The surface that this binder covers is a stretch of beta strands and an adjoining loop on an Smr domain-containing protein from Alphaproteobacteria. The strands present lysines, a tyrosine, a glutamate, a methionine and a valine, and the loop adds a serine and a tryptophan.

Target sequence: MRKLDLHDLTLEEAYDEFNEFINRAYSDNISKVEVITGKSGQIRREFPYWSENSHQIKYHEMSWHGGSFVIKIEKKF

Starting minibinder, 77 residues: SNFENYSVEELERIVEALARSEARDSREYRAYLLALRAHLDRMQREGPEEYRERYFQLLLEVLDLIDDYDDRMAALQ

The binder lays its third helix across this surface, with its second helix alongside. Each candidate mutates the incumbent, the best design so far, so every mutation is the binder's. All structures and effects on binding are computed rather than measured, reflecting how a structure prediction model judges the interface.

Problem: Asp64, on helix 3, forms salt bridges with target Lys32 and Lys72 and a hydrogen bond with target Tyr59. What does D64E do?

Solution: The candidate scores below the incumbent and has no reliable placement on the target. The charge is unchanged, so the extra length may be at fault.

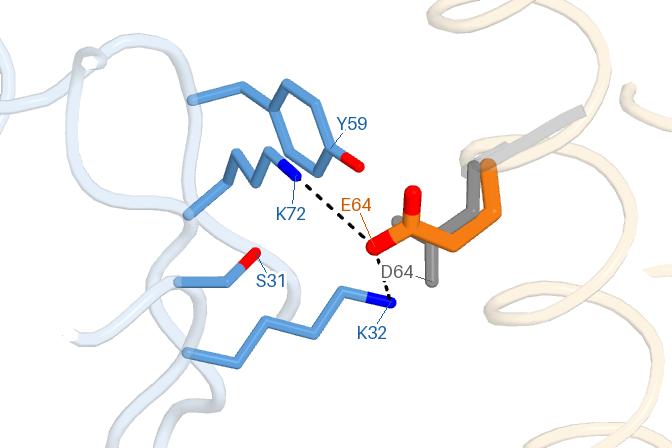
D64E near target Lys32, Tyr59 and Lys72, with the old side chain gray, the new one orange and target residues blue. The close-ups each come from a single predicted structure, whose polar contacts are dashed; the text goes by what most predictions agree on, which may be fewer bonds.

Problem: E53D shortens Glu53 on helix 3, which hydrogen-bonds to target Trp64, and D64Q removes the charge facing target Lys32 and Lys72. How does the pair fare?

Solution: It yields a poorer predicted binder, whose position is uncertain. Losing the salt bridges is a plausible cause, but either mutation could be responsible.

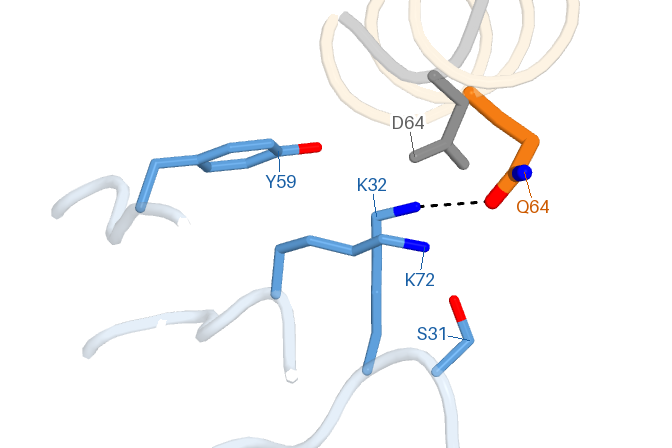
D64Q beside target Lys32, Tyr59 and Lys72.

Problem: Phe56, on helix 3, rests against target Glu61, Met62, Ser63 and Val70. What follows from F56A?

Solution: This candidate scores below the incumbent, and the model cannot settle where it sits. A methyl group probably cannot cover the surface that the aromatic ring does.

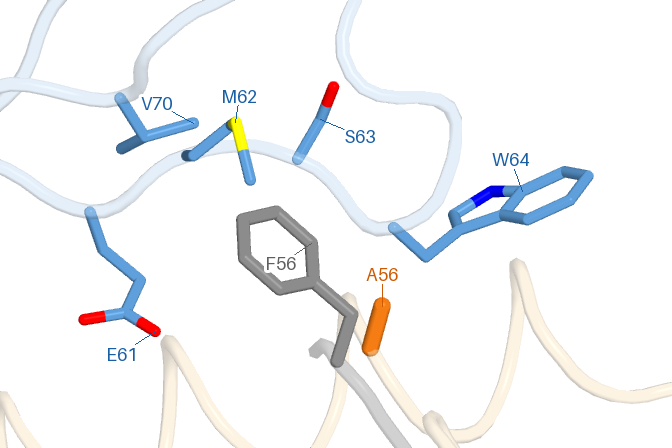
F56A among target Glu61, Met62, Ser63, Trp64 and Val70.

Problem: Arg52, on helix 3, lies against target Trp64. What happens with the uncharged side chain of R52M?

Solution: The two designs are about level, and the incumbent stays. Met52 still meets Trp64, suggesting that this contact needs no charge. Binder Glu49 leaves target Trp64 and binder Phe56 leaves target Glu61, at no evident net cost.

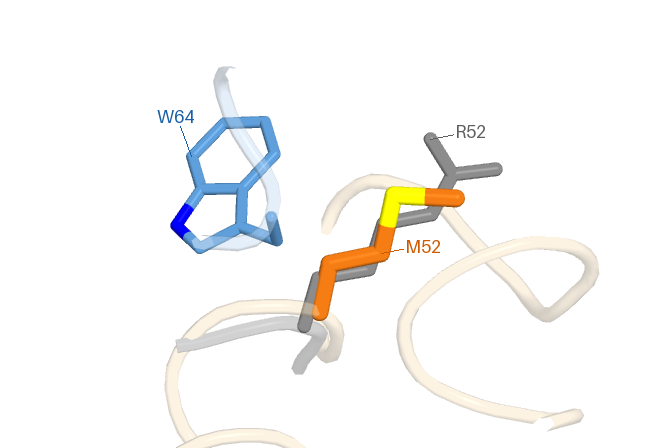
R52M next to target Trp64.

Problem: Glu50, on helix 3, has no consistent contact with the target. Does E50G matter?

Solution: The prediction is essentially unchanged, and the mutation is not kept. Gly50 also lacks a partner. Elsewhere, binder Asp67 gains a salt bridge to target Lys72, while binder Glu49 loses touch with target Trp64.

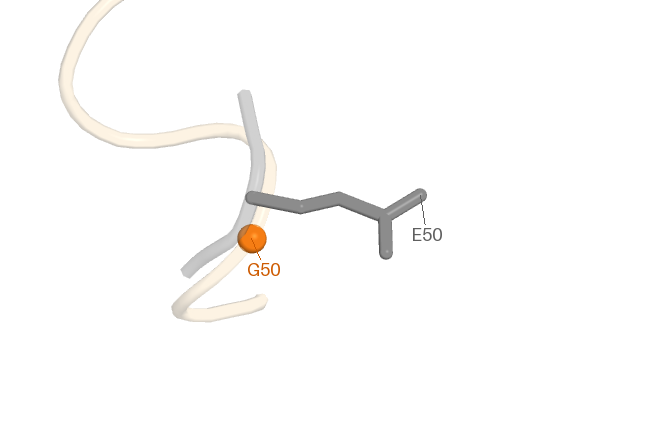
E50G, with no target residue near enough to draw.

Problem: Asp41, on helix 2, sits close to target Glu61, another negative charge. What comes of D41R?

Solution: The candidate is a far better predicted binder and becomes the incumbent. Arg41 forms a salt bridge with Glu61, while binder Arg37 gives up its own. Since one bridge replaces another, much of the gain probably comes from removing the repulsion between the acids.

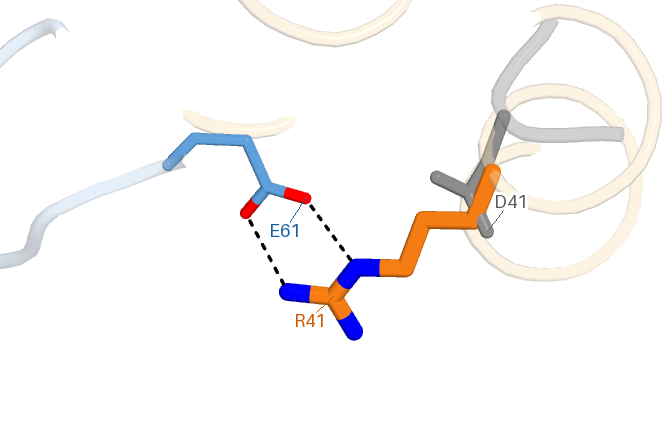
D41R beside target Glu61.

Problem: On helix 3, Glu53 hydrogen-bonds to target Trp64, and Phe56 covers target Glu61 through Ser63 and Val70. What do E53V and F56N do together?

Solution: They score far below the incumbent, leaving no dependable arrangement of the complex. Loss of the ring is a suspect, given F56A, but this candidate does not separate the mutations.

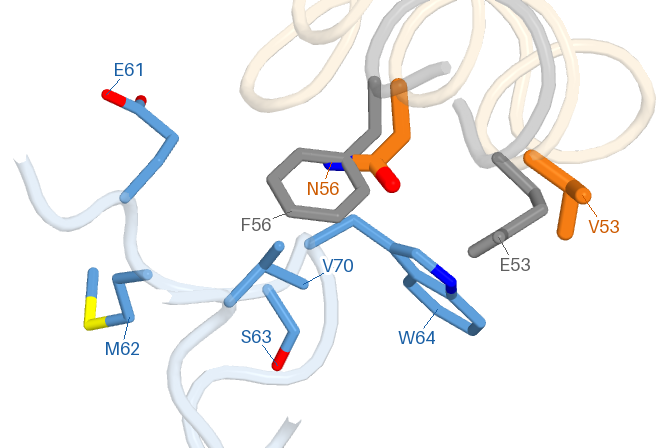
F56N and E53V with target Glu61, Met62, Ser63, Trp64 and Val70.

Problem: In the incumbent, Leu59 on helix 3 leans on target Glu61. What if L59R puts a positive charge there?

Solution: The result is a far poorer predicted binder, with no trustworthy pose. Arginine may be too long or too polar for the space, and binder Arg41 already pairs with that glutamate.

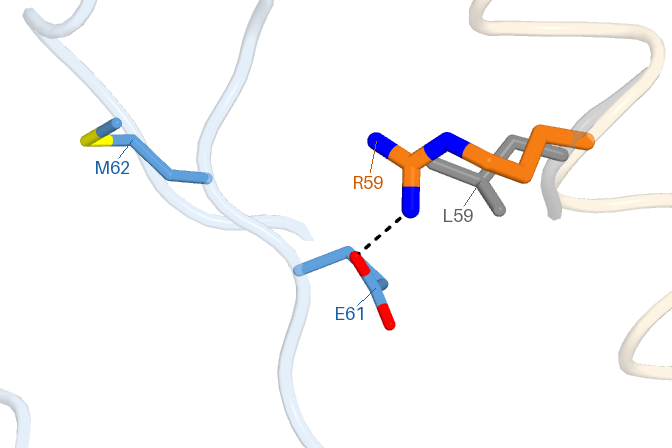
L59R near target Glu61 and Met62.

Problem: With Arg41 in place, binder Asp64 still engages target Lys32, Tyr59 and Lys72. How does D64E fare in this setting?

Solution: It again scores below the incumbent. Glu64 keeps the salt bridge to Lys72 but loses Lys32 and Tyr59. The shorter aspartate seems to hold its carboxylate where all these partners can reach it.

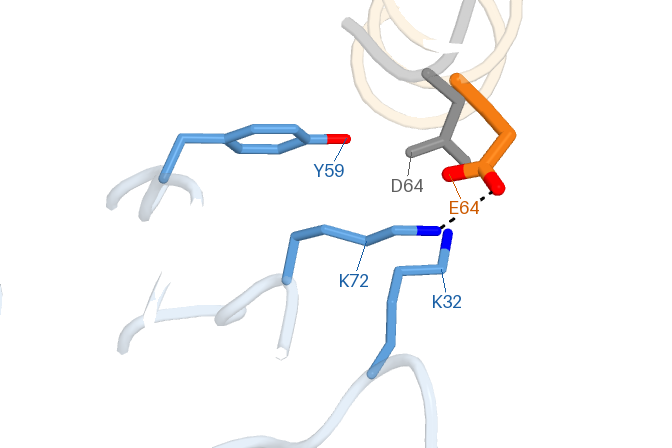
D64E with target Lys32, Tyr59 and Lys72.

Problem: Leu63, on helix 3, nestles against target Tyr59 and Glu61. What is the effect of L63N, similar in size but polar?

Solution: The candidate scores far below the incumbent. Asn63 still touches Tyr59 and adds a hydrogen bond to Glu61. That bond may not repay the cost of taking an amide out of water and giving up nonpolar contact.

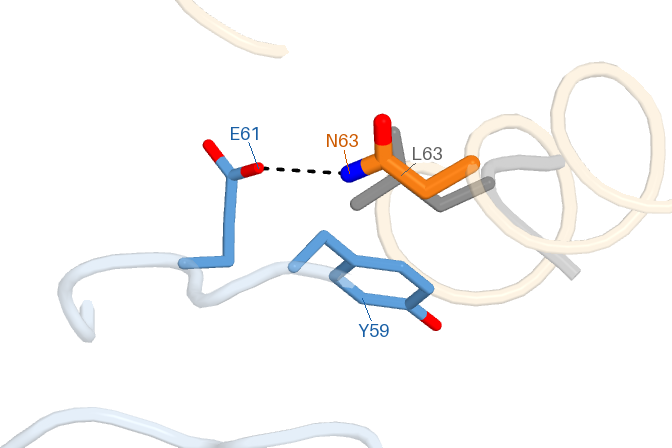
L63N against target Tyr59 and Glu61.

Problem: Gln44, on helix 2, contacts target Trp64 in the incumbent. Where does Q44S leave the design?

Solution: It scores above the incumbent and is carried forward. Ser44 only grazes Trp64, but neighboring binder Arg45 gains a salt bridge with target Glu61. The benefit may be indirect, with the smaller residue letting this part of the helix settle differently.

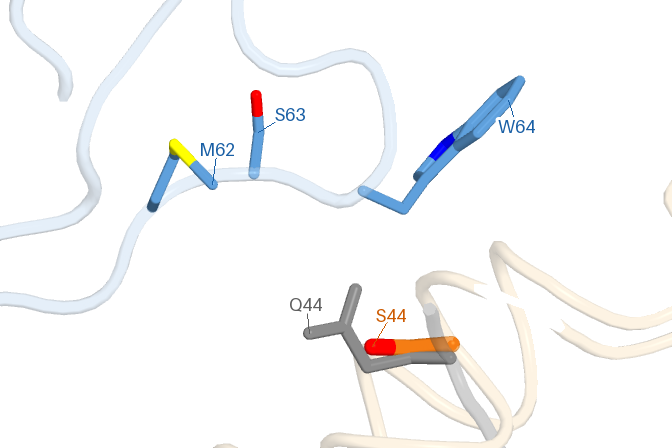
Q44S near target Met62, Ser63 and Trp64.

Problem: On helix 3, Leu60 lies over target Glu61 and Val70, and Asp64 holds target Lys32, Tyr59 and Lys72. What about L60D with D64W?

Solution: This is a far poorer predicted binder, and its placement is unresolved. An acid near Glu61 could be repelled, and tryptophan cannot form salt bridges with the lysines, but each mutation's share is unknown.

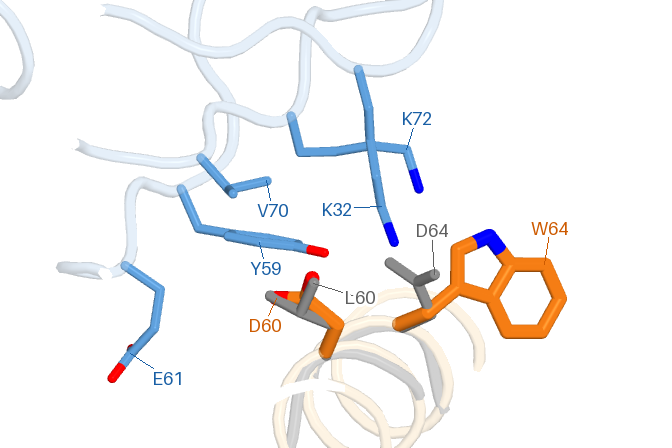
L60D and D64W, laid onto the earlier design's pose, with target Lys32, Tyr59, Glu61, Val70 and Lys72.

Problem: Leu58, on helix 3, makes no lasting contact with the target. Does L58A matter?

Solution: It gives a better predicted binder, which takes over as incumbent. Ala58 has no regular partner either, so the contacts do not explain the gain.

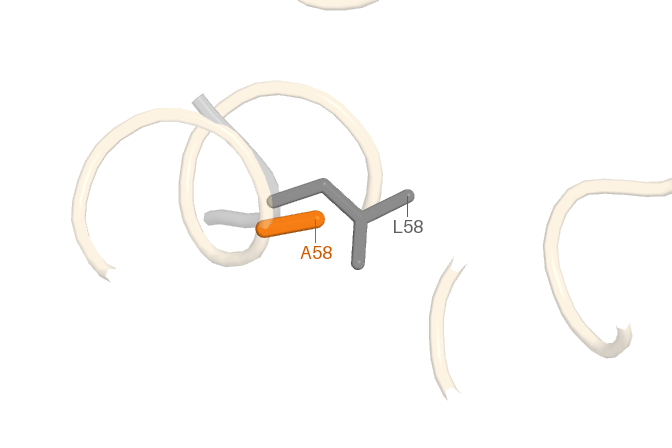
L58A, with no target residue within drawing range.

Problem: Asn5 lies in a binder loop, without a stable target contact. What does N5R change?

Solution: The candidate roughly ties with the incumbent and is set aside. Arg5 finds no steady partner, as fits a position outside the interface.

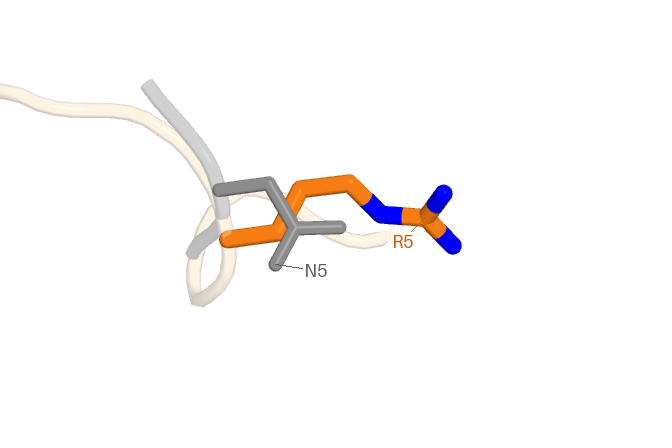
N5R, with no target residue close enough to show.

Problem: Binder Glu53 hydrogen-bonds to target Trp64, while binder Asp64 reaches target Lys32, Tyr59 and Lys72. How do E53V and D64Q fare in combination?

Solution: Together they score below the incumbent. Val53 rests on Trp64, and Gln64 retains only a hydrogen bond to Lys32. Binder Asp67 gains packing and a hydrogen bond with Tyr59 but stops packing against target Lys58, binder Asp71 bridges to target Lys75, and binder Phe56 and Leu60 leave target Glu61. The missing charge at 64 is a likely contributor, though it is not isolated here.

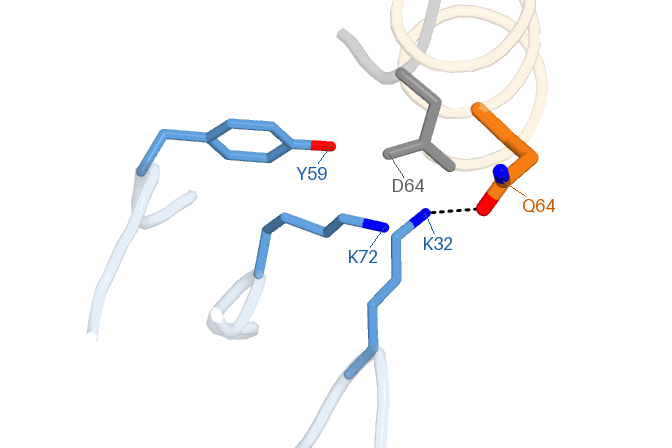
D64Q facing target Lys32, Tyr59 and Lys72.

Problem: Arg45, on helix 2, has a salt bridge to target Glu61, and Leu63, on helix 3, touches target Tyr59 and Glu61. What results from R45Q with L63A?

Solution: The candidate is a better predicted binder, and both mutations are kept. Gln45 sits against target Met62 and hydrogen-bonds to the backbone of target Ser63. Ala63 touches only Tyr59, and binder Glu53 trades its hydrogen bond with target Trp64 for packing. The new backbone bond may help, but neither mutation can be credited alone.

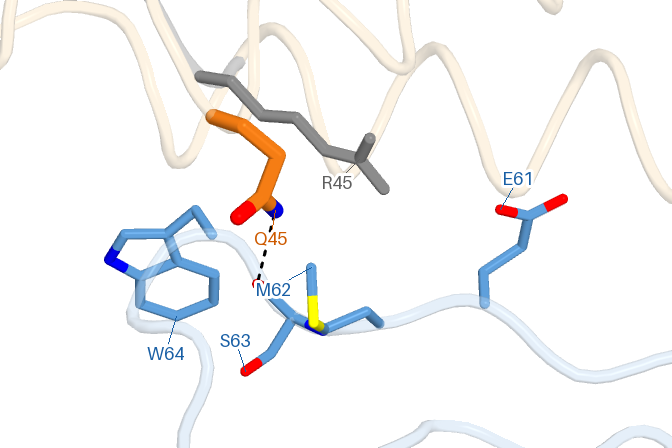
R45Q alongside target Glu61, Met62, Ser63 and Trp64.

Problem: Binder Ala63 now meets target Tyr59. What happens when A63K brings in a long, positive side chain?

Solution: The design scores far below the incumbent. Lys63 contacts Tyr59 and target Glu61, forming a salt bridge with the latter. However, binder Gln45 loses target Met62 and Ser63, and binder Glu53 returns from packing to hydrogen bonding with target Trp64. As with asparagine, a polar group here seems to cost more than its bond returns.

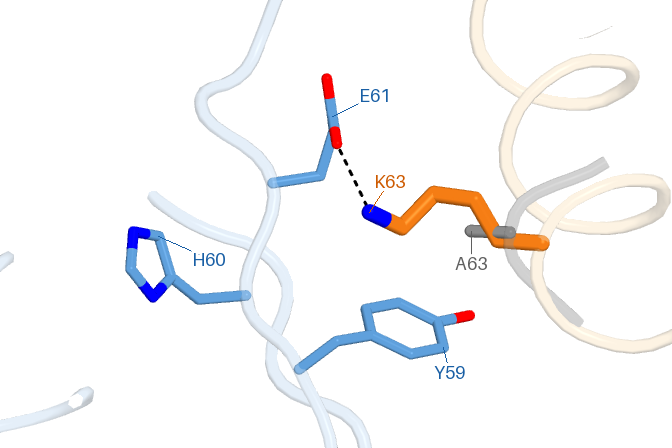
A63K near target Tyr59, His60 and Glu61.

Problem: Gln45, on helix 2, touches target Met62 and hydrogen-bonds to the backbone of target Ser63. How does the nonpolar Q45I compare?

Solution: It makes a poorer predicted binder. Ile45 merely brushes target Met62 and Trp64, and its side chain cannot hydrogen-bond. Glutamine's reach and amide tip probably both count.

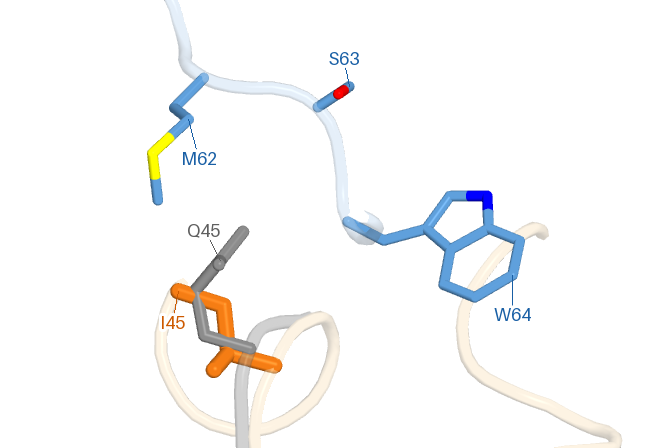
Q45I beside target Met62, Ser63 and Trp64.

Problem: Leu59, on helix 3, still leans on target Glu61. What does the shorter side chain of L59V do?

Solution: The candidate scores below the incumbent. Val59 keeps that contact, but binder Gln45 loses its hold on target Met62 and Ser63, while binder Glu53 regains its hydrogen bond to target Trp64. Valine, branched near the backbone and less suited to helices, may alter how the binder sits.

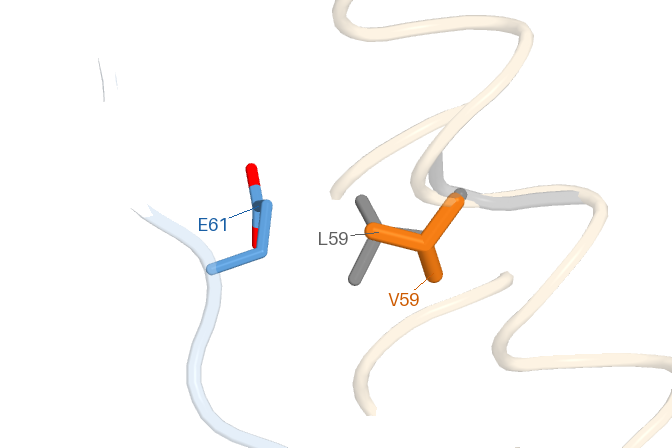
L59V next to target Glu61.

The best design overall carries D41R, Q44S, R45Q, L58A and L63A. It is a far better predicted binder than the start, and its interface is modelled with confidence.

Final sequence: SNFENYSVEELERIVEALARSEARDSREYRAYLLALRAHLRRMSQEGPEEYRERYFQALLEVADLIDDYDDRMAALQ

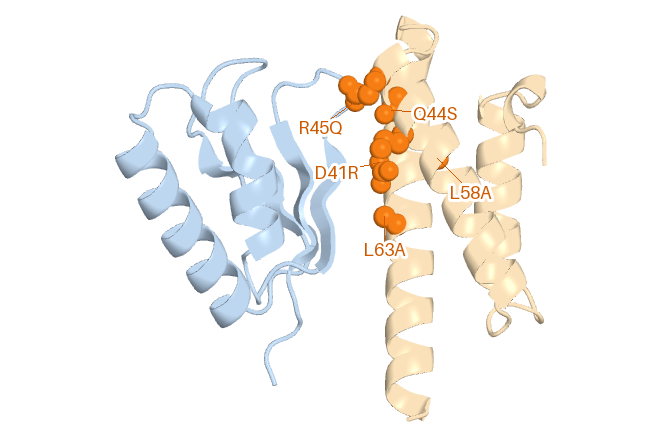
The whole final complex, with the target pale blue, the binder pale orange and the side chains that differ from the start as orange spheres.

What does this target want from a binder? The predictions favor a nonpolar center on helix 3: aromatic Phe56 over target Glu61 through Trp64 and Val70, with leucines at 59 and 60. Binder position 63 accommodates leucine or, in the company of Gln45, alanine against target Tyr59. Further along, acids meet the target's lysines, with Asp64 reaching Lys32 and Lys72, Asp67 reaching Lys58 and Lys72, and Asp71 reaching Lys58. Binder Arg52 and Glu53 rest on target Trp64, and methionine serves about as well at 52.

On helix 2, the predictions favor arginine at 41 opposite target Glu61, a small serine at 44, and glutamine at 45 to reach the backbone of target Ser63. They disfavor an acid at binder position 41, isoleucine at 45, loss of the ring at 56, valine at 59 and even a longer acid at 64. They also disfavor offering target Glu61 polar partners from within the nonpolar center, such as arginine at binder position 59 or asparagine or lysine at 63.